# Redesigning a minibinder for a Rhodobacterales peroxiredoxin

The starting design is a helical minibinder of 64 residues that rests its first and third helices against a peroxiredoxin from Rhodobacterales. All structures and binding outcomes here are computed, and none has been checked by experiment.

Target sequence: MNSIIKTGLIAAAIAMPAHAEPNPKLLTIVTSADPQIQLMAMVLTANAVAKGAEARVLLCGPAGDMALEDGPESVWAPQPPMKASSQGMLLNLMARSAVKVQVCAIYLPGKGSDASVLLQGVTAAAPDAMAAEIVDSRTTVLTF

Starting design: SAKLDPKELRELFEEAKKKAEELKSDDPDKAFLEIMTAELKKRGLDNPKSLTKADVIYMYQILQ

In silico complex, binder last:
């Protein structure tokens, strides 16, 4: 009768089907110019997505360069130990998941550029929409 | 700029996955990675400014 006790324990879980609970949300905010920090932000975000998280990436200040089609060497140069890059991992994450990638609203004005300089699929975030994500009780916010 | 956009990259992944499945190899994951890296190389995309083999392998390991 141990299966019935497990089923009794699962009665609360069975009353809540596998898709009844919303997935955890992750907002990864990257501000660092450091290519190793940028890369680790992408690795942790990808691992969170692998665990079922609904992830967003917000790139601010020098980290916005990760979203440039023609960015500085730091965003595409291979990093040890795997010889991956922050931008290469960002592109793969976008290609292989539903992650949304945005730059901070003031990034493009700060560069004196328009959205045409960004990787396809990357947009500027409205501050009020991003604040709503930050205060959502389901959201874990990581800052790098 | 010659970067492959994420939609085109997704389509390339799906095509490589289909080709790997059609081979019916004993190790379909290895077949996928070999096909994918060959496609990137053919397109001139296996270089640091585009998308390297290491980027594909590392993301594949994480997001299997």
């Amino acid at each position: 009768m141990n299966s019935i006790i497990k089923t009794g324990l699962i009665a609360a879980a069975i009353a809540m089907p596998a898709h009844a609970e919303p997935n955890p949300k992750l907002l990864t905010i990257v501000t660092s110019a450091d290519p190793q920090i940028q890369l680790m932000a992408m690795v942790l975000t990808a691992n969170a997505v692998a665990k079922g998280a609904e992830a967003r990436v917000l790139l601010c200040g020098p980290a916005g360069d990760m979203a440039l089609e023609d960015g500085p060497e730091s965003v595409w140069a291979p990093q040890p130990p795997m010889k991956a890059s922050s931008q290469g991992m960002l592109l793969n994450l976008m290609a292989r998941s539903a992650v949304k990638v945005q730059v901070c609203a003031i990034y493009l004005p700060g560069k004196g550029s328009d959205a045409s300089v960004l990787l396809q699929g990357v947009t500027a975030a409205a501050p009020d929409a991003m604040a709503a994500e930050i205060v959502d009780s389901r959201t874990t916010v990581l800052t790098f | 700029s010659a970067k492959l956009d994420p939609k085109e990259l997704r389509e390339l992944f799906e095509e490589a996955k289909k080709k790997a499945e059609e081979l019916k190899s004993d190790d379909p994951d290895k077949a996928f990675l070999e096909i994918m890296t060959a496609e990137l190389k053919k397109r001139g995309l296996d270089n640091p400014k585009s998308l390297t083999k290491a980027d594909v392998i590392y993301m594949y390991q994480i997001l299997q």

On binder helix 3, Tyr58, Met59 and Ile62 cover a mostly nonpolar target patch that includes Val43, Ala46, Met82, Met89 and Leu93. Binder Asp55 hydrogen-bonds to the backbone of target Ser85, while helix 1 lies along target Leu91, Met94, Ala95 and Arg96. Every replacement is made in the binder and judged against the parent, the best design so far.

## 1. Lys49Phe

Problem: What does Lys49Phe do in the loop before helix 3?

Solution: It is predicted to impair binding. Lys49 rests against target Trp76. Phenylalanine could in principle stack there, but the variant has no reliable pose, so the cause stays unclear.

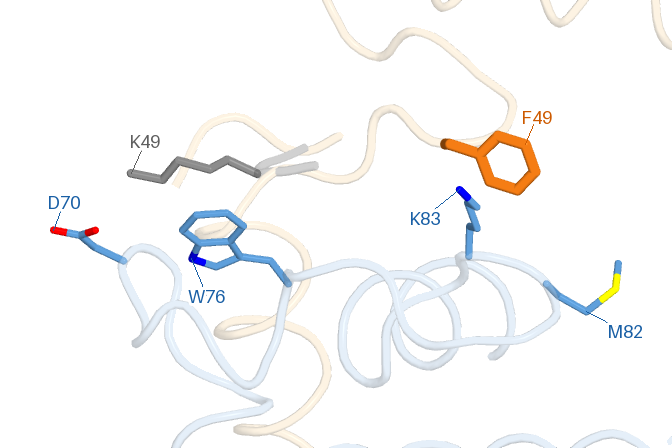
Lys49Phe on the parent's pose, with the old side chain gray, the new one orange, and target Asp70, Trp76, Met82 and Lys83 blue. Throughout, dashed lines are the polar contacts of just the one model drawn; a bond that most other predictions lack is treated as absent in the text.

## 2. Asp55Lys + Val56Lys

Problem: How does Asp55Lys + Val56Lys fare in helix 3?

Solution: The design ranks lower. Asp55 fits against target Ala84 and Gly88 and bonds to the Ser85 backbone, while Val56 only grazes target Asn92. Lysine cannot accept that hydrogen bond, a plausible cost, but the new pose is uncertain and either replacement could be responsible.

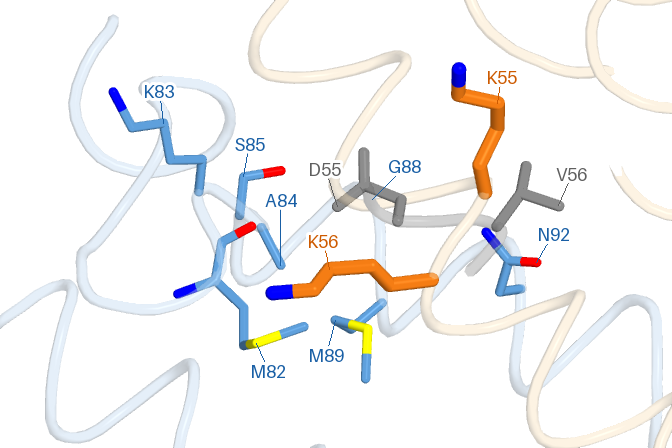
Asp55Lys + Val56Lys on the parent's pose, near target Ala84, Ser85, Gly88 and Asn92.

## 3. Leu9Phe

Problem: What follows from Leu9Phe in helix 1?

Solution: A predicted loss follows. Leu9 touches target Ala95, and a rigid ring may fit there less well, though no dependable model of the variant confirms this.

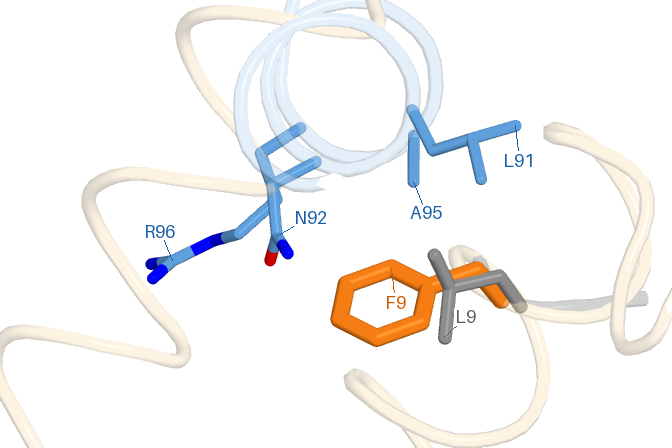
Leu9Phe on the parent's pose, near target Leu91, Asn92, Ala95 and Arg96.

## 4. Ala54Tyr

Problem: How does helix 3 respond to Ala54Tyr?

Solution: The ranking is about level, and the parent stays. Ala54 leans on target Lys83. Where the much larger tyrosine would sit is unresolved.

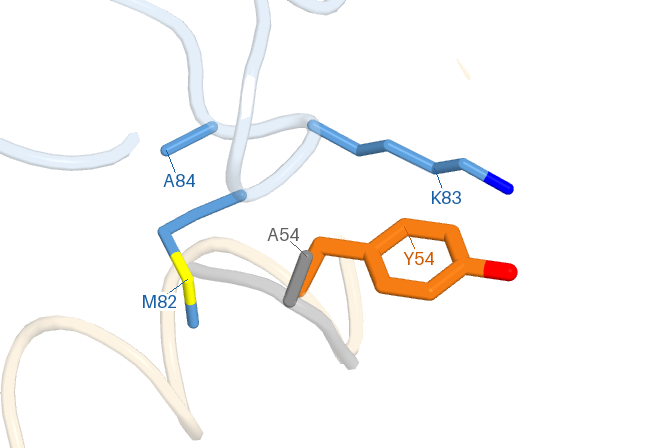
Ala54Tyr beside target Met82, Lys83 and Ala84.

## 5. Phe13Leu + Thr52Phe

Problem: What does Phe13Leu + Thr52Phe do across helices 1 and 3?

Solution: It is predicted to improve binding, and both replacements are kept. Leu13 retains the contact with target Arg96 but gives up Ala95. Whereas Thr52 only brushes target Lys83, Phe52 lies against target Gly88 and Leu91. Binder Leu51 also gains target Pro78, while binder Lys3 loses its hydrogen bond to target Gln87. Added nonpolar burial may explain the gain, but neither replacement is tested alone.

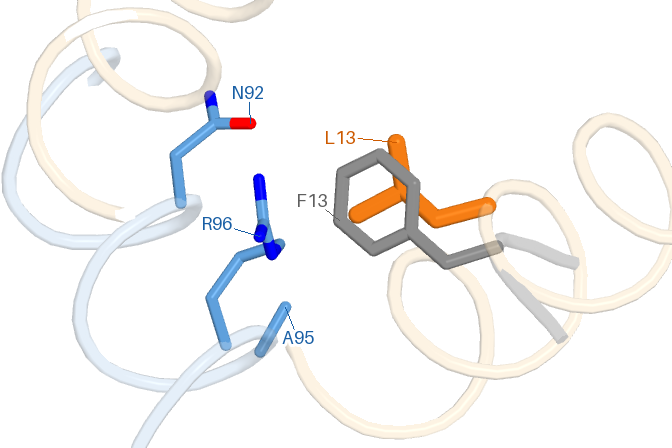
Phe13Leu beside target Asn92, Ala95 and Arg96.

## 6. Leu51Pro

Problem: What happens with Leu51Pro, at the start of helix 3?

Solution: A large predicted gain makes this the new parent. Leu51 contacts target Pro78 and Lys83, whereas Pro51 meets target Trp76 and Ser85. Binder Ser1 and Phe52 also reach that tryptophan. Proline suits the first turn of a helix, and its compact ring probably helps the binder settle around target Trp76.

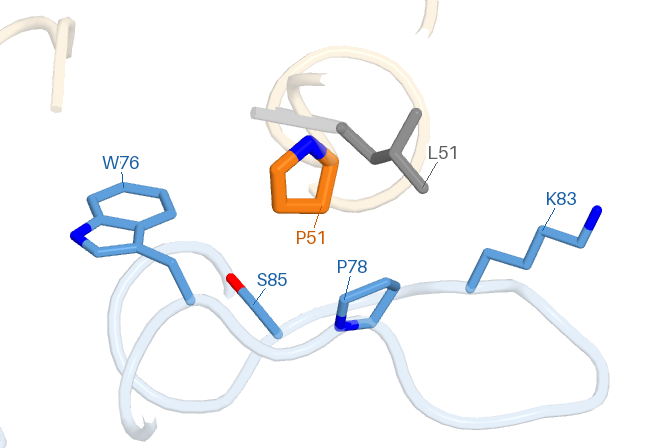
Leu51Pro beside target Trp76, Pro78, Lys83 and Ser85.

## 7. Ala54Pro

Problem: How does Ala54Pro fare, a turn further along?

Solution: It ranks far lower. In the parent, Ala54 only skims target Met82, Lys83 and Ala84, so there is little contact to lose. Proline lacks a backbone NH and may distort the helix here, although the variant cannot be placed with confidence.

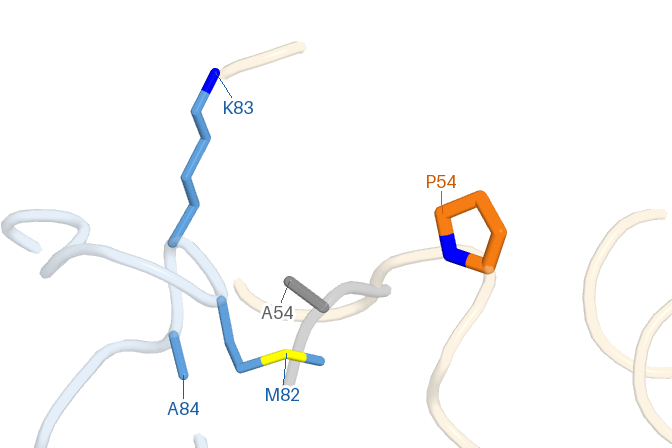
Ala54Pro on the parent's pose, near target Met82, Lys83 and Ala84.

## 8. Lys3Leu

Problem: What is the effect of Lys3Leu, early in helix 1?

Solution: It is predicted to impair binding sharply. Lys3 hydrogen-bonds to the backbone of target Glu69 and lies against target Trp76, Gln87 and Leu91. Leu3 cannot donate that bond and holds no lasting contact. Binder Arg10 also loses its bonds to the backbone of target Met94 and Ala95, suggesting that the lysine helps position helix 1.

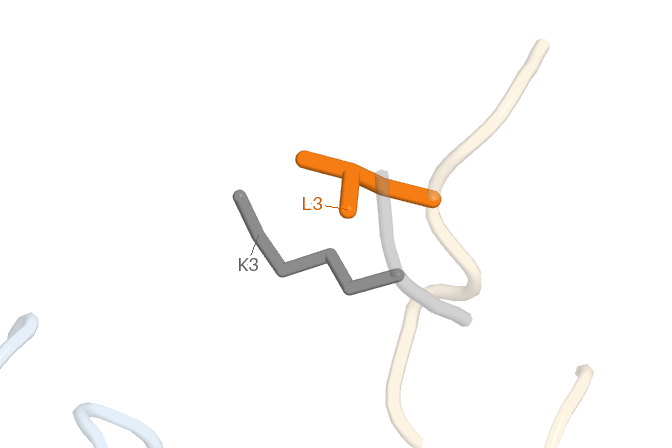
Lys3Leu with the parent laid onto the new pose and no target residue close enough to draw.

## 9. Val56Ile + Ile62Thr

Problem: Where does Val56Ile + Ile62Thr, in helix 3, rank?

Solution: It falls far below the parent. Val56 hardly reaches target Asn92, but Ile62 sits against target Val43, Ala46 and Asn47. A smaller, polar threonine may cover that patch poorly. With paired replacements and no trustworthy pose, this remains a guess.

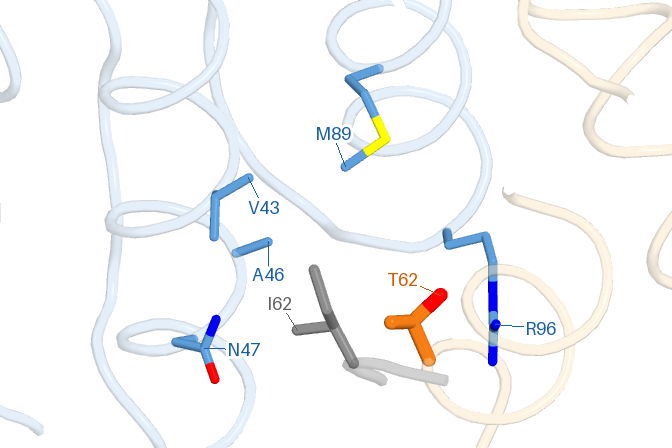
Ile62Thr on the parent's pose, near target Val43, Ala46, Asn47 and Met89.

## 10. Lys7Ser

Problem: What does Lys7Ser do in helix 1?

Solution: Predicted binding is essentially unchanged, and the parent stays. Lys7 grazes target Gln120, and Ser7 hydrogen-bonds to it. Binder Leu9 gains target Leu91 as binder Ser1 leaves target Trp76. A hydrogen bond at the rim may add little because water competes for it.

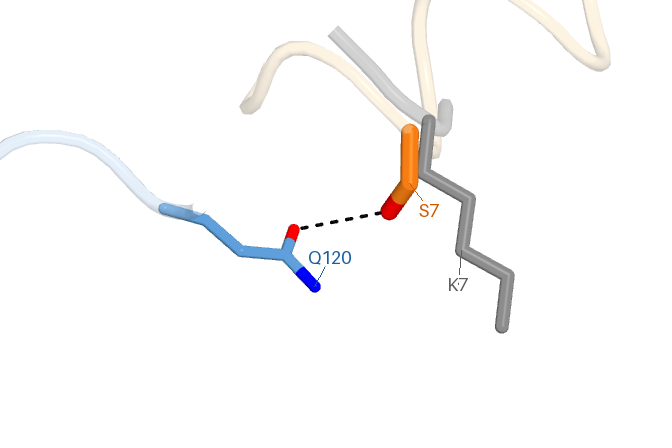
Lys7Ser beside target Gln120.

## 11. Asp55Asn

Problem: How does Asp55Asn, in helix 3, compare with the parent?

Solution: It brings a large predicted loss. Asp55 nestles among target Ala84, Ser85, Gly88 and Met89, bonding to both the backbone and side chain of Ser85. Asparagine is similar in size but neutral, and trades an acceptor oxygen for a donor. Its pose is uncertain, but the result suggests that the carboxylate matters, consistent with design 2.

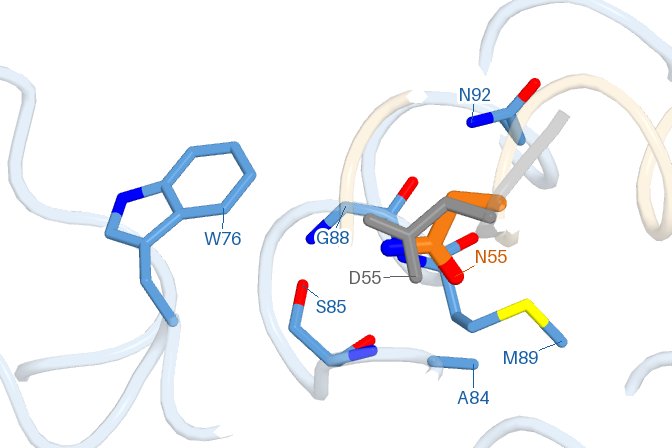
Asp55Asn on the parent's pose, near target Ala84, Ser85, Gly88 and Met89.

## 12. Leu9Lys + Leu13Ile

Problem: What comes of Leu9Lys + Leu13Ile in helix 1?

Solution: The design ranks far lower. Position 9 moves from target Asn92 and Ala95 to Leu91, and position 13 from target Arg96 to Asn92 and Ala95. Binder Ser1, Lys3 and Pro6 lose target Trp76, Leu91 and Met94, respectively. A charge beside nonpolar surface may unsettle the helix, as may the branching of isoleucine, and the effects cannot be separated.

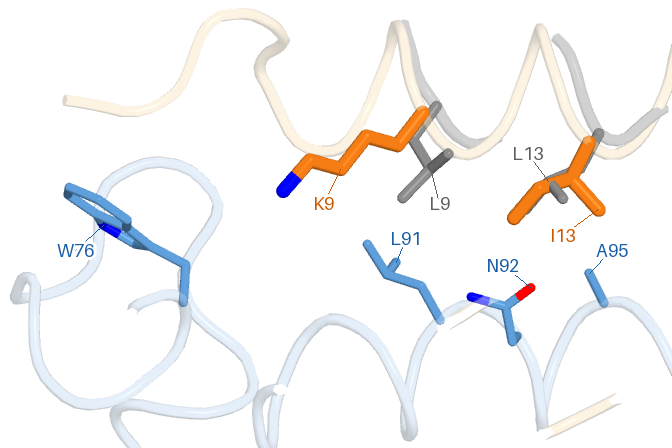
Leu9Lys + Leu13Ile with the parent laid onto the new pose, near target Trp76, Leu91, Asn92 and Ala95.

## 13. Pro51Ile

Problem: What happens with Pro51Ile, at the start of helix 3?

Solution: The predicted loss is large. Pro51 sits against target Trp76 and Ser85, whereas Ile51 merely brushes target Lys83. Binder Phe52 loses target Trp76, and binder Asp55 loses its bond to the side chain of target Ser85. Nonpolar character alone appears unable to substitute for proline's shape.

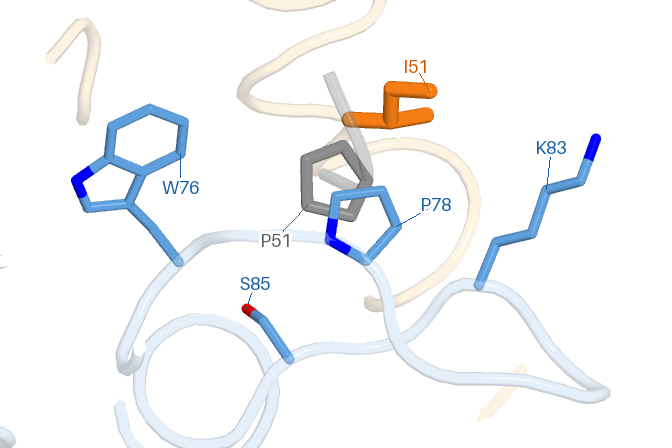
Pro51Ile beside target Trp76, Pro78, Lys83 and Ser85.

## 14. Ser1Ala

Problem: What does Ser1Ala do at the binder's N-terminus?

Solution: The design ranks about the same and is not carried forward. Both residues touch target Trp76, so the serine hydroxyl seems dispensable.

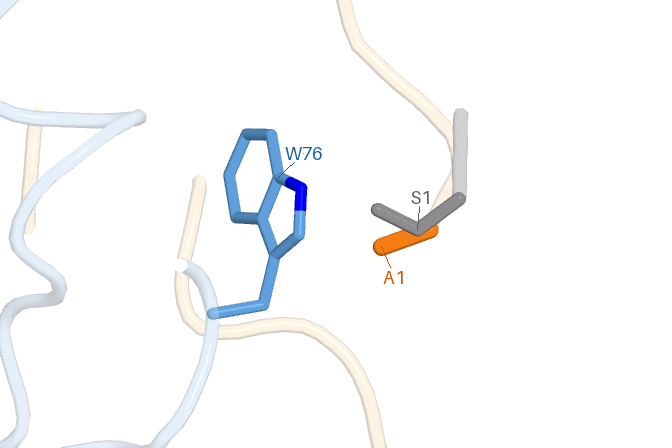
Ser1Ala beside target Trp76.

## 15. Leu13Asp

Problem: How does Leu13Asp fare in helix 1?

Solution: It is predicted to impair binding. Asp13 keeps leucine's contact with target Arg96 and adds a salt bridge. However, binder Lys17 now puts a like charge near that arginine, and the backbone of binder Met59 loses its hydrogen bond to it. These costs, plus stripping water from aspartate, may outweigh the bridge.

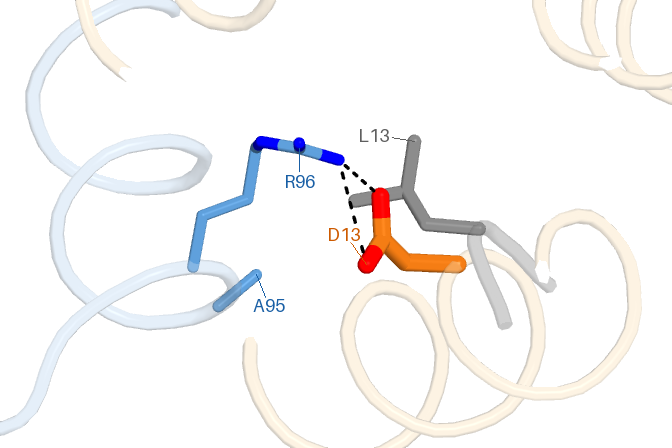
Leu13Asp beside target Ala95 and Arg96.

## 16. Leu9Tyr

Problem: What follows from Leu9Tyr in helix 1?

Solution: The design ranks higher and becomes the parent. Leu9 touches target Asn92 and Ala95, while Tyr9 lies against target Trp76 and Leu91 and hydrogen-bonds to Asn92. Helix 1 appears to shift: binder Pro6 gains target Glu69, Gln87 and Leu119, and binder Lys3 loses target Trp76 and its Glu69 bond. The hydroxyl may explain why tyrosine fares better than phenylalanine, though design 3 has a different parent.

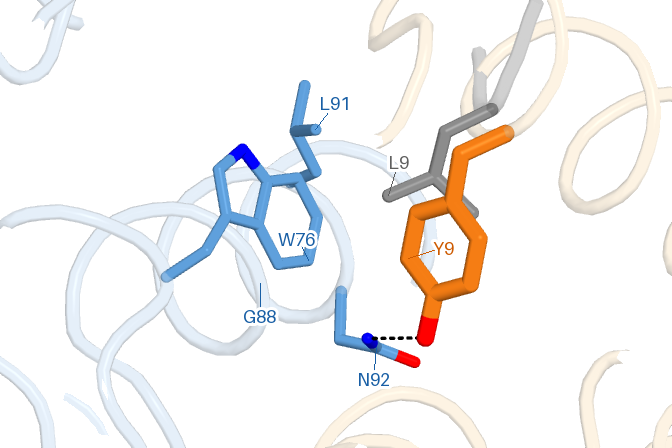
Leu9Tyr with the parent laid onto the new pose, near target Trp76, Gly88, Leu91 and Asn92.

## 17. Pro6Arg

Problem: How does helix 1 respond to Pro6Arg?

Solution: The result is a predicted gain, and the replacement is kept. Arg6 trades proline's contacts with target Glu69, Gln87 and Leu119 for a salt bridge to target Glu73 and contact with Trp76. Binder Lys3 gains target Asp70, and binder Arg10 bonds to the backbone of target Glu69. A long, positive side chain plausibly suits this acidic stretch.

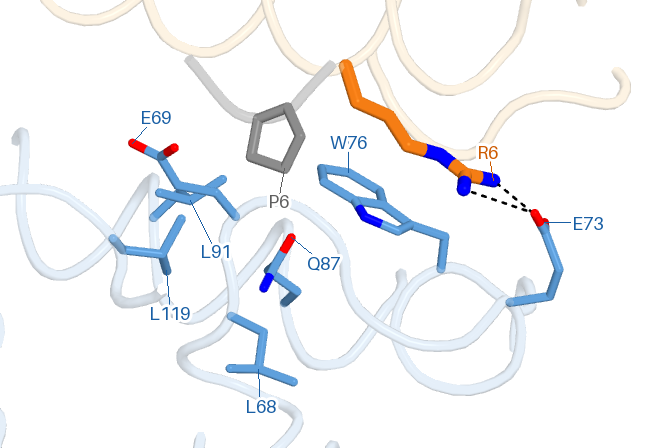
Pro6Arg beside target Glu69, Glu73, Trp76, Gln87 and Leu119.

## 18. Pro51Gln

Problem: What is the effect of Pro51Gln in helix 3?

Solution: It is predicted to impair binding greatly. Pro51 fits among target Trp76, Pro78, Ala84 and Ser85, and Gln51 replaces that packing with a hydrogen bond to the Trp76 backbone. Binder Lys3 loses its salt bridge to target Asp70, although binder Arg10 gains one to target Glu69. As with leucine and isoleucine, the missing proline ring is the likely cost.

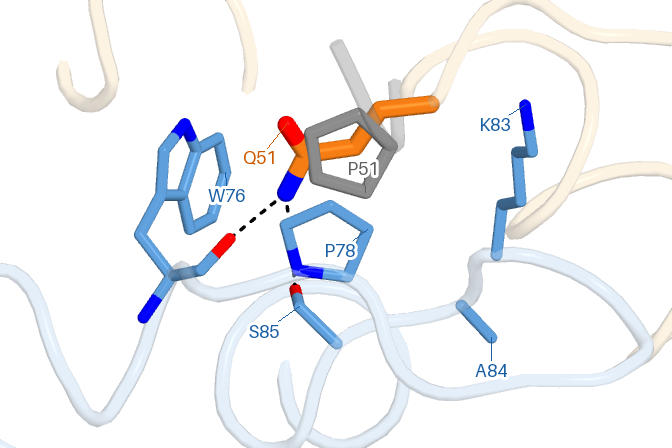
Pro51Gln beside target Trp76, Pro78, Lys83, Ala84 and Ser85.

## What this target wants from a binder

The best overall is design 17, which ranks far higher than the start and carries Pro6Arg + Leu9Tyr + Phe13Leu + Leu51Pro + Thr52Phe. Its interface is predicted with confidence.

Final design: SAKLDRKEYRELLEEAKKKAEELKSDDPDKAFLEIMTAELKKRGLDNPKSPFKADVIYMYQILQ

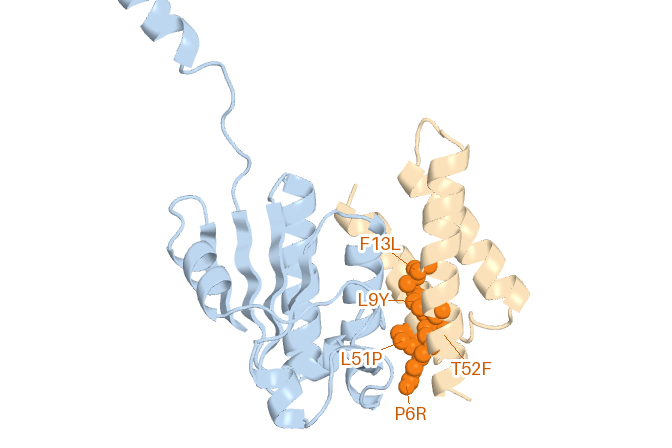
The final complex, with the target pale blue, the binder pale orange and side chains that differ from the start as orange spheres.

On binder helix 3, the predictions favor proline at 51 beside target Trp76 and aspartate at 55 to bond with target Ser85. Binder Tyr58, Met59 and Ile62 supply bulky cover for the patch around target Val43, Ala46 and Met89, though none is tested alone.

On helix 1, they favor tyrosine at 9, which joins binder Arg6, Pro51 and Phe52 around target Trp76 and bonds to target Asn92. They also favor positive side chains at 3 and 6, facing target Asp70 and Glu73, and leucine over aspartate at 13.

The predictions argue against replacing binder Pro51 or Asp55, putting leucine at 3, or placing proline at 54. They also caution against accepting a new hydrogen bond or salt bridge at the expense of the surrounding fit.